Researcher: The target is the chloroplastic protein THYLAKOID ASSEMBLY 8, from Pentapetalae.

Target sequence: MALSLSQTRPPSLSHSHTLSVIVPKRTFVSIRCGPRDNRGPLLKGRILSTEAIQSIQSLKRAHRTGVSLSLTLRPLRRLIKSDLISVLRELLRQDYCTLAVHVLSTLRTEYPPLDLVLYADIVNALTRNKEFDEIDRLIGEIDGIDQRSDDKALAKLIRAVVGAERRESVVRVYTLMRESGWGSESWEADEYVAEVLSKGLLRLGEPDLASQVSLKSSILKP

Starting minibinder: GRGGDESDEDRREREERRRRRERLEGMTSAEQIQNSIEYVERRIRREEDEEEKAFLRFLKAYQEAAQRKYNGENPAAYERLQAQVEEILSQ

Computed backbone of the complex, before any changes:
């Protein structure tokens, strides 16, 4: 019982007096992020490590105070992959999209190649926050998409970019897939991926590419 | 990544990080919780700010409750502390 009274509300965090540094004027990530009505629970059944919790708090403080994030981002390189993913997903749950993109950059450097589901998660969060130019920047940073990609993750990424109505980014994802042989004998075109991609391309005004995708899927079907 | 201009000191730091991560990722979940408890205990001993020390004690309690839950004990304390972590992280 004494534990709950003394620990339920650390004074510095609850009152925000020591951590209540004014969020910088450029707060479109933290303030412009969507309402909290659709927030999922904190990683269900998953324990956040002390290092992950401290990293989240440090990143949010740096964001609010406007100090250089580089000093706060450097310690993230010490986290194991699962901690970094936990930090990333909690930041997305709270709509700190700019911070989440920075954590993704650390994951990309320390644990290549990244699972496409992480990109899809960020695209969905950026869409909720109407950060559409950032979606294009994020997709533009993907170096390659090849047959090692999980088809479910790939389809999720395509659906996310199509749902954000980013035509050029959908075309880029398809281009990266084609450059790695998607729809050939080396990388068979998954039916669901092809369906999502062709419908998305058609809806976004790329009927020739949509037809191309359908042919690649149709040729591989008996 | 392209890494052509990394200094010798930066390479040593990267290698140290890799070895540390391999050790930690080789641990079971229970061992990782215990490692997190030991980490926060070291932080508490070094910390001079009483408000930060109180926060670190809260984090230790959260990790200890998680440990007890994973060992099959009643999860009530863990669930209460988890909710407080969620509230704190949402601020």
């Amino acid at each position: 019982m004494a534990l709950s009274l003394s620990q339920t509300r650390p004074p510095s965090l609850s009152h925000s007096h020591t951590l209540s540094v004014i969020v910088p004027k450029r707060t479109f990530v933290s303030i412009r992020c969507g309402p909290r009505d659709n927030r999922g629970p904190l990683l269900k059944g998953r324990i956040l490590s002390t290092e992950a919790i401290q990293s989240i708090q440090s990143l949010k403080r740096a964001h609010r105070t406007g100090v250089s994030l580089s000093l706060t981002l450097r310690p993230l390189r010490r986290l194991i992959k699962s901690d970094l993913i936990s930090v990333l997903r909690e930041l997305l749950r709270q709509d700190y999209c700019t911070l989440a993109v920075h954590v993704l950059s650390t994951l990309r450097t320390e644990y290549p190649p990244l699972d496409l589901v992480l990109y899809a998660d960020i695209v969905n969060a950026l869409t909720r926050n109407k950060e559409f130019d950032e979606i294009d920047r994020l997709i533009g940073e993907i170096d390659g998409i090849d047959q090692r990609s999980d088809d479910k993750a790939l389809a999720k990424l395509i659906r996310a970019v199509v749902g954000a109505e980013r035509r050029e980014s959908v075309v880029r994802v398809y281009t990266l897939m084609r450059e790695s042989g998607w729809g050939s004998e080396s990388w068979e075109a998954d039916e669901y991926v092809a369906e999502v991609l062709s419908k998305g391309l058609l809806r976004l005004g790329e009927p020739d590419l949509a037809s191309q995708v359908s042919l690649k899927s149709s040729i591989l079907k008996p | 990544g392209r890494g052509g201009d990394e200094s010798d000191e930066d390479r040593r730091e990267r290698e140290e990080r890799r070895r540390r991560r391999e050790r930690l990722e080789g641990m079971t979940s229970a061992e990782q919780i215990q490692n997190s408890i030991e980490y926060v205990e070291r932080r508490i001993r070094r910390e001079e700010d009483e408000e930060e020390k109180a926060f670190l004690r809260f984090l230790k309690a959260y990790q200890e409750a998680a440990q007890r839950k994973y060992n099959g004990e009643n999860p009530a304390a863990y669930e209460r502390l988890q909710a407080q972590v969620e509230e704190i992280l949402s601020q």

Modeller: Every structure here, and every gain, loss or tie, is a computational estimate rather than a measurement.

Researcher: What is the expected outcome of F58Y in the starting binder?

Modeller: Binding is likely impaired. F58, in helix 3, has no stable target contact, and the variant has no reliable pose, so the cost of the added hydroxyl is unexplained.

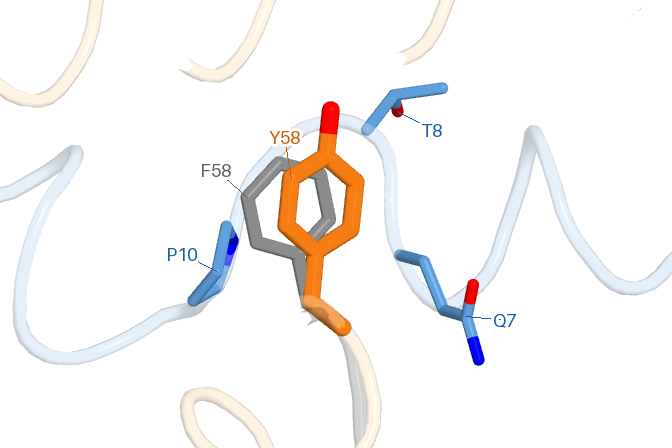
F58Y overlaid on the earlier pose, with the old side chain gray, the new one orange, and target Q7, T8 and P10 blue. Dashes in these pictures mark polar contacts in a single prediction; some don't hold up in repeat predictions, and the text doesn't count them.

Researcher: How would R20M change engagement with the target?

Modeller: It weakens predicted engagement. In helix 1, R20 forms a salt bridge with target E51 and a hydrogen bond to the backbone of target R78, despite their like charges. Methionine's side chain can do neither, which may explain why no dependable pose emerges.

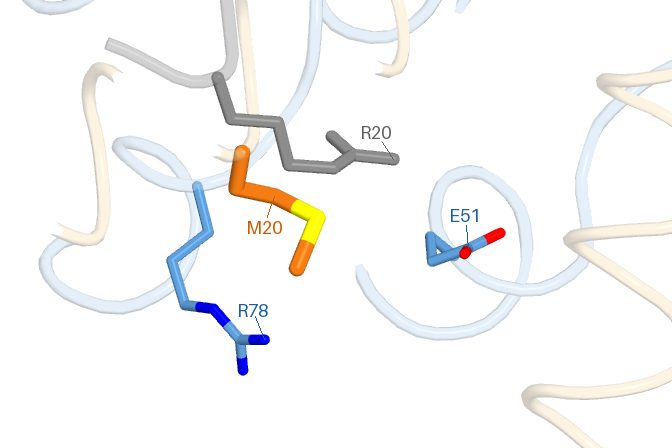
R20M beside target E51 and R78.

Researcher: Does Q63F improve binding, or is it a liability?

Modeller: It's a predicted liability. Q63, in helix 3, hydrogen-bonds to the backbone of target L48. A phenyl ring cannot replace that bond, though the variant's placement is too uncertain to say what it does instead.

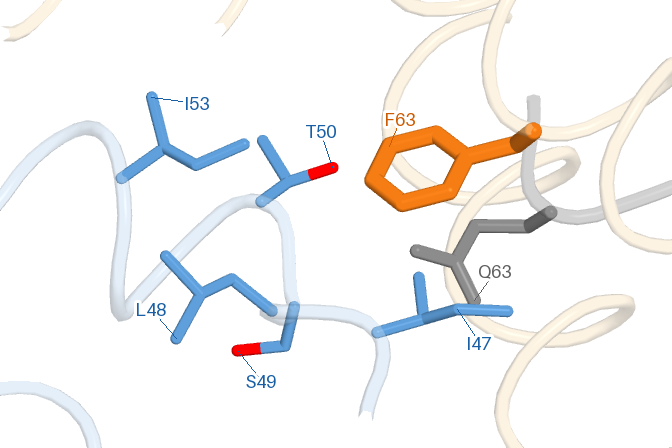
Q63F with target I47, L48, S49, T50 and I53.

Researcher: How is R17D expected to compare with the start?

Modeller: Binding is likely much improved, and this variant becomes the parent. In helix 1, R17 pairs with target E110 but lies against the target's positive R77 and R78. Aspartate forms a salt bridge with R77, plausibly turning repulsion into attraction. As the binder shifts, its R14 takes over the bridge to E110, though near R77, and its R21 packs against R78.

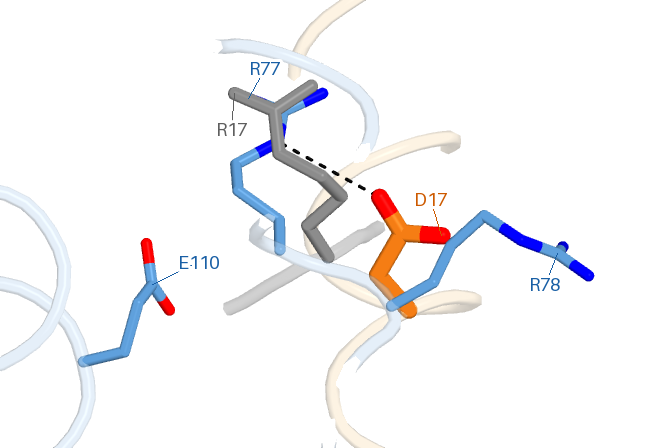
R17D among target R77, R78 and E110.

Researcher: What would F55M with S90G do to engagement?

Modeller: Predicted engagement is about unchanged, so the parent stays. In helix 3, F55 rests on target Q57, whereas methionine only grazes target P11 and Q57. In helix 4, glycine loses serine's hydrogen bond to target R93. Neither original contact appears essential.

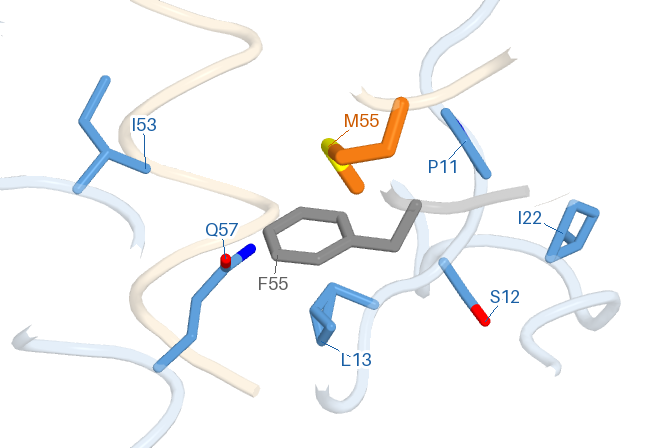
F55M near target P11, I53 and Q57.

Researcher: Do F55V and L89Y help or hurt?

Modeller: They hurt predicted binding badly, leaving no trustworthy pose. L89, in helix 4, sits against target I53 and I56, where tyrosine may be too bulky. Valine also offers less reach toward target Q57, so either change could be responsible.

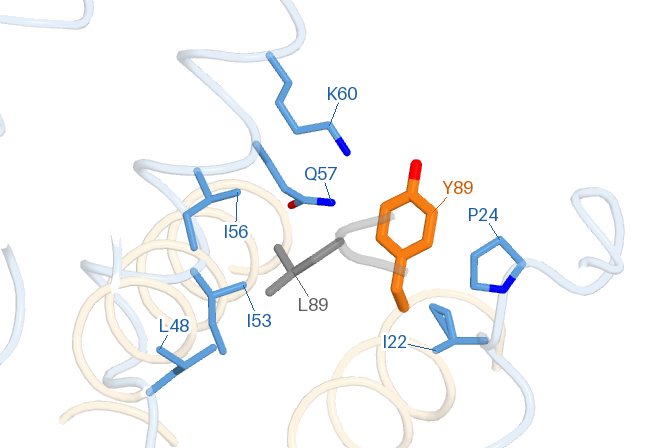
L89Y overlaid on the earlier pose, near target I53, I56, Q57 and K60.

Researcher: What is expected from L89S with S90W?

Modeller: Binding is likely impaired. Both new residues make backbone hydrogen bonds to target K60, and tryptophan leans on target Q94. But leucine's hydrophobic packing and serine's bond to target R93 disappear, and the replacements apparently don't compensate.

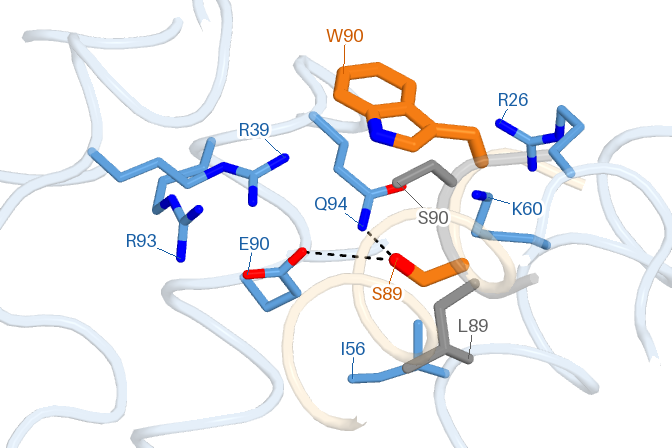
L89S and S90W with target I56, K60, R93 and Q94.

Researcher: How would V85L with E86Q affect engagement?

Modeller: They strengthen modelled engagement, and both helix 4 changes carry forward. Leucine keeps valine's contact with target I53 using a longer side chain. Glutamine packs against target L42 and R93, where glutamate only skims the surface. Closer packing may help, but the pose moves and the credit can't be divided.

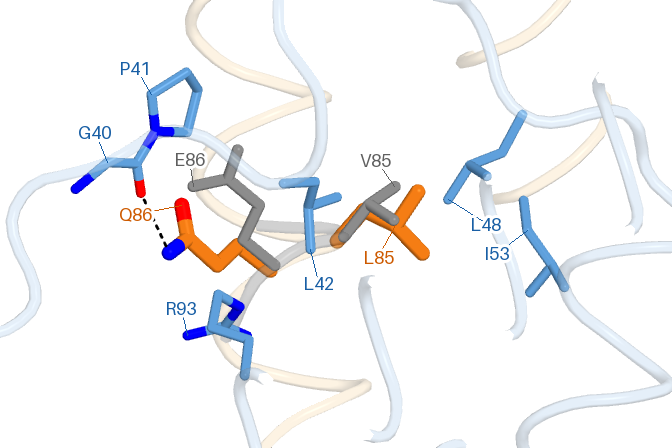
V85L and E86Q near target L42, I53 and R93, with the old binder overlaid on the new pose.

Researcher: Is V40A an improvement or a liability?

Modeller: It's a severe predicted liability. V40, in helix 2, lies against target T50. Trimming it to alanine plausibly removes support that this parent needs, and the variant finds no convincing pose.

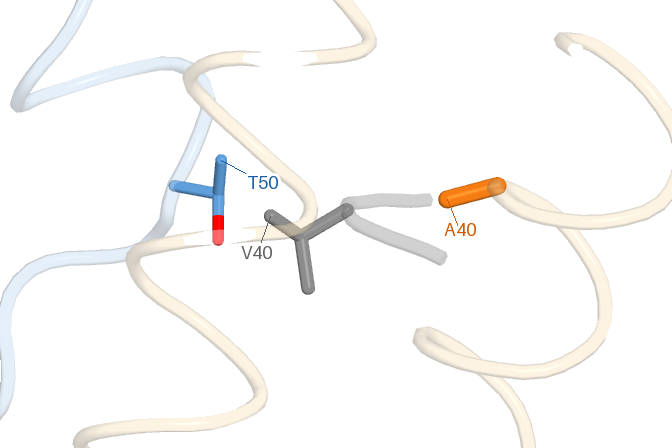
V40A overlaid on the earlier pose beside target T50.

Researcher: How should S29Q together with V40A compare with the parent?

Modeller: Binding is likely improved, making this the new parent. Q29, in helix 2, brushes target R46 and I47, where serine has no lasting contact, while A40 hardly reaches target T50. The binder resettles: its L59 meets T50 and its E52 hydrogen-bonds to target Q54, though its S36 and Y62 lose hydrogen bonds. Since V40A alone hurts, S29Q makes the difference, perhaps by favoring this arrangement.

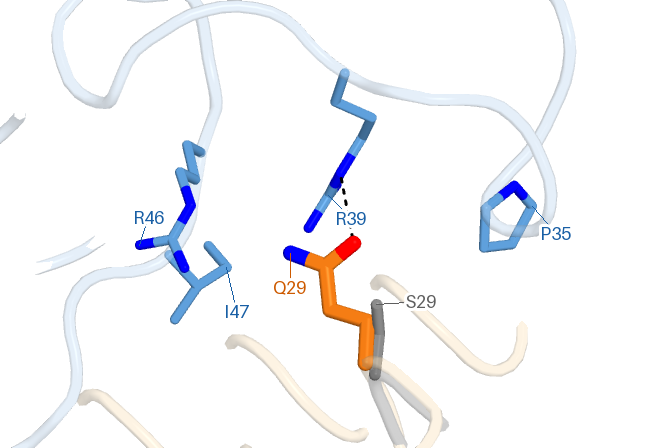
S29Q near target R46 and I47, with the old binder overlaid on the new pose.

Researcher: Would Q82S alter engagement?

Modeller: Computed engagement stays about level, and the change isn't kept. Q82, in helix 4, only grazes target F28, so serine seems to give up little. A new salt bridge between binder D10 and target R77 brings no evident net gain.

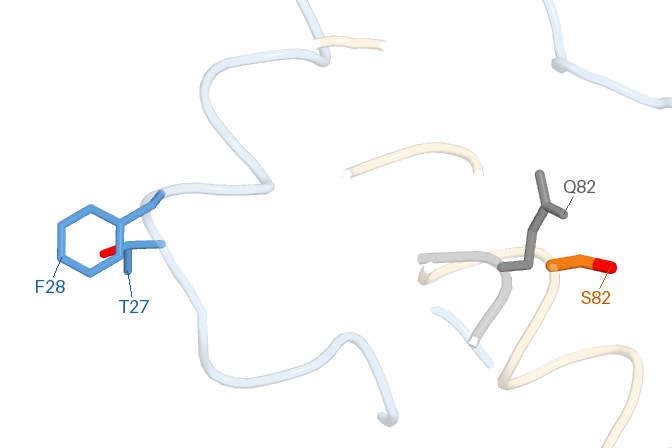
Q82S near target T27 and F28.

Researcher: Does A40V with Q86R improve binding or set it back?

Modeller: The pair sets predicted binding back. Valine regains its packing against target T50, but binder L59 leaves that residue and binder E52 loses target Q54. Arginine forms a salt bridge with target E90 while approaching the positive target R93. Either the rearrangement or that repulsion could outweigh the gains.

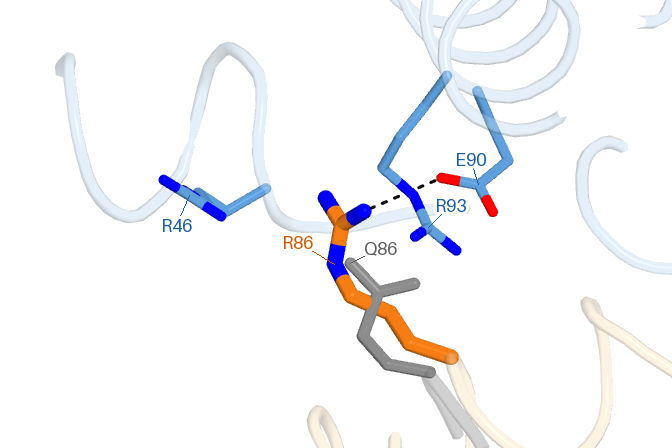
Q86R near target E90 and R93, with the old binder overlaid on the new pose.

Researcher: What is the outlook for D17G with R20P?

Modeller: Binding is likely greatly impaired. Both positions let go of the target, losing the salt bridges to its R77 and E51, and binder E13 loses its bridge to target R74. Glycine and proline also tend to destabilize helices, which could compound the damage.

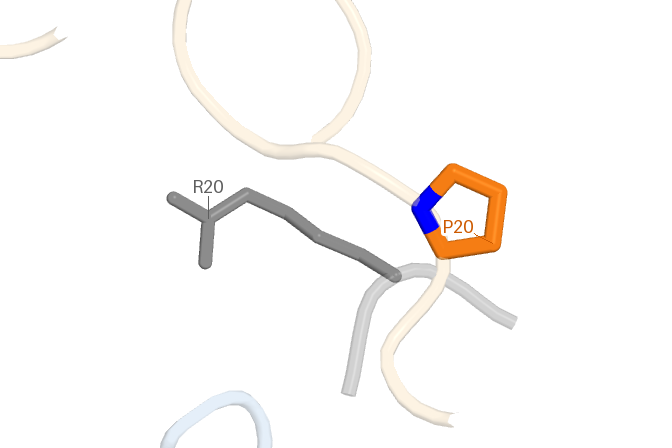
R20P with the old binder overlaid on the new pose and no target residue close enough to draw.

Researcher: How would engagement respond to Q29F with Q63F?

Modeller: It is predicted to weaken. F29 meets target I47, and F63 spreads across target I47 through T50 and I53. However, the hydrogen bond to target L48 goes, as does binder Y39's bond to target Q54, along with packing by binder I33 and L59. The rings may displace more useful contacts than they add.

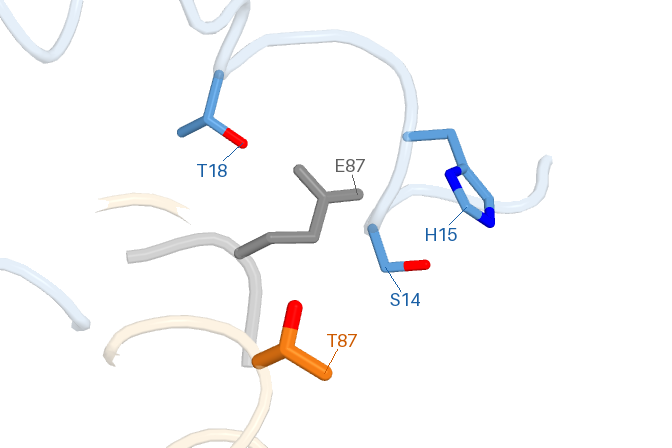
E87T overlaid on the earlier pose near target S14, H15 and T18.

Researcher: Taking a step back to the variant that precedes that pair, is Y70G with E87T a benefit or a liability?

Modeller: It's a major predicted liability against the same parent, with no reliable pose. Neither binder residue holds a steady target contact beforehand, so contacts don't explain it. Glycine might destabilize helix 3, but its effect can't be separated from threonine's in helix 4.

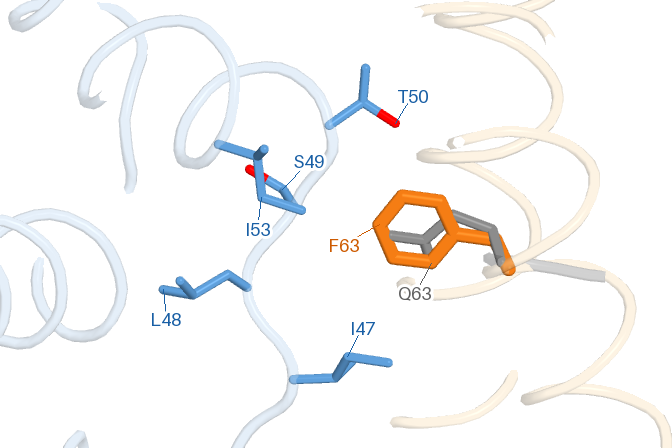
Q63F near target I47, L48, T50 and I53, with the old binder overlaid on the new pose.

Researcher: What outcome is expected for Q32I?

Modeller: Binding is likely far poorer than the parent's. Q32, in helix 2, lightly touches target R46 and I80, and isoleucine grazes only I80. The pose shifts and binder E25 loses its hydrogen bond to target Y111, but these small differences don't fully explain so large a drop.

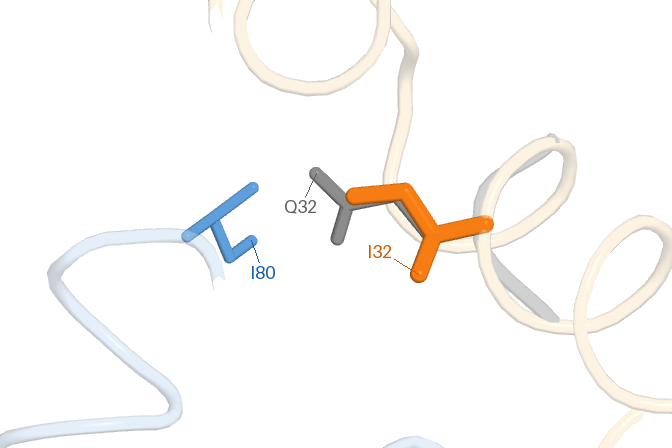
Q32I beside target I80, with the old binder overlaid on the new pose.

Researcher: How would L24S change engagement?

Modeller: It sharply weakens predicted engagement. L24, in helix 1, nestles against target I80, which the small, polar serine scarcely reaches. Losing that hydrophobic cover probably costs more than a new bridge from binder D17 to target R78 returns.

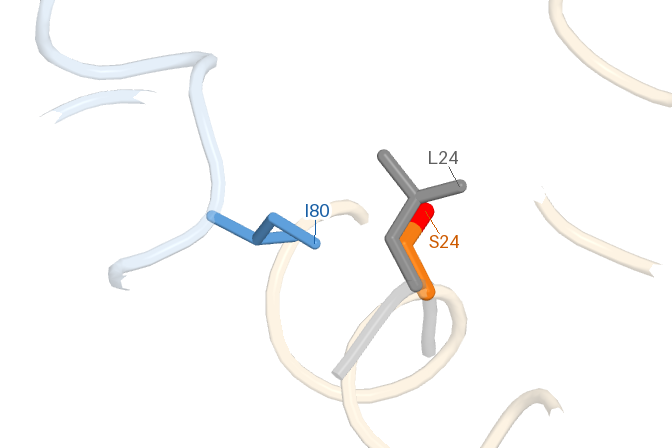
L24S beside target I80, with the old binder overlaid on the new pose.

Researcher: Do R14K and Y39L help binding or hinder it?

Modeller: They greatly hinder predicted binding. Lysine keeps a positive charge near target R77. In helix 2, Y39 covers target T50 and E51 and hydrogen-bonds to target Q54, whereas leucine only brushes E51. Binder E52 also loses Q54. Removing tyrosine looks the likelier cause, though neither change is tested alone.

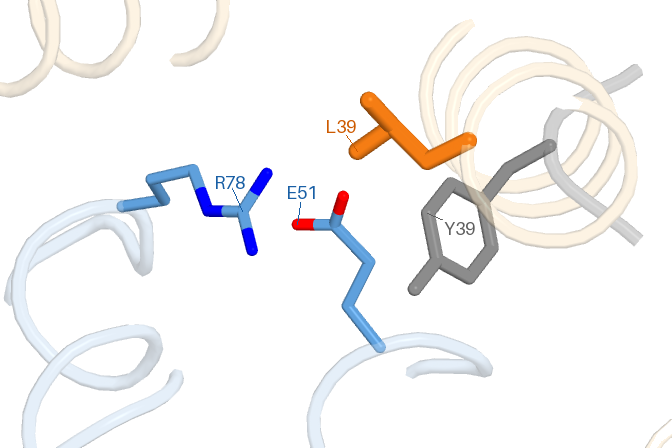
Y39L near target E51 and R78, with the old binder overlaid on the new pose.

Researcher: Which design is best overall?

Modeller: The one carrying R17D, S29Q, V40A, V85L and E86Q. It is predicted to bind far better than the start, with a confidently modelled interface.

Its sequence: GRGGDESDEDRREREEDRRRRERLEGMTQAEQIQNSIEYAERRIRREEDEEEKAFLRFLKAYQEAAQRKYNGENPAAYERLQAQLQEILSQ

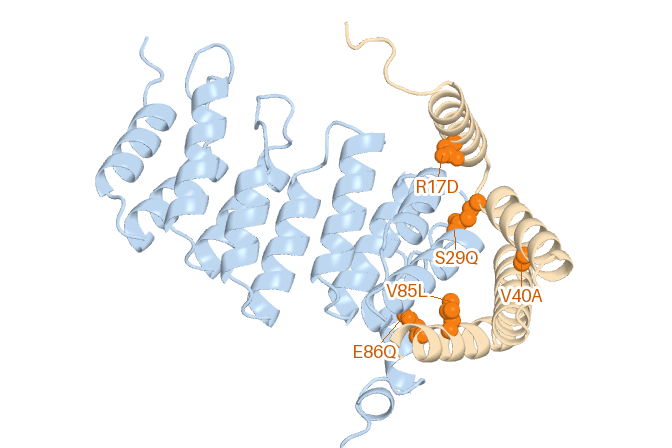
The final complex, with the target pale blue, the binder pale orange and side chains that differ from the start as orange spheres.

Researcher: What does this target want from a binder?

Modeller: In helix 1, the predictions favor matched charges: aspartate at 17 facing target R77, and arginines at 20 and 21 reaching target E51 and E110. They favor leucine at 24 against target I80, and at 85 and 89 against target I53 and I56. Tyrosine at 39 and glutamine at 63 supply hydrogen bonds to target Q54 and the L48 backbone. Glutamine at 86 is favored alongside leucine at 85, and alanine at 40 only with glutamine at 29.

They disfavor arginine at 17, methionine at 20, serine at 24, phenylalanine at 63, and the helix-breaking pair at 17 and 20. Binder positions with little contact, such as 32 and 58, also deserve caution, since changing them can still cost predicted binding.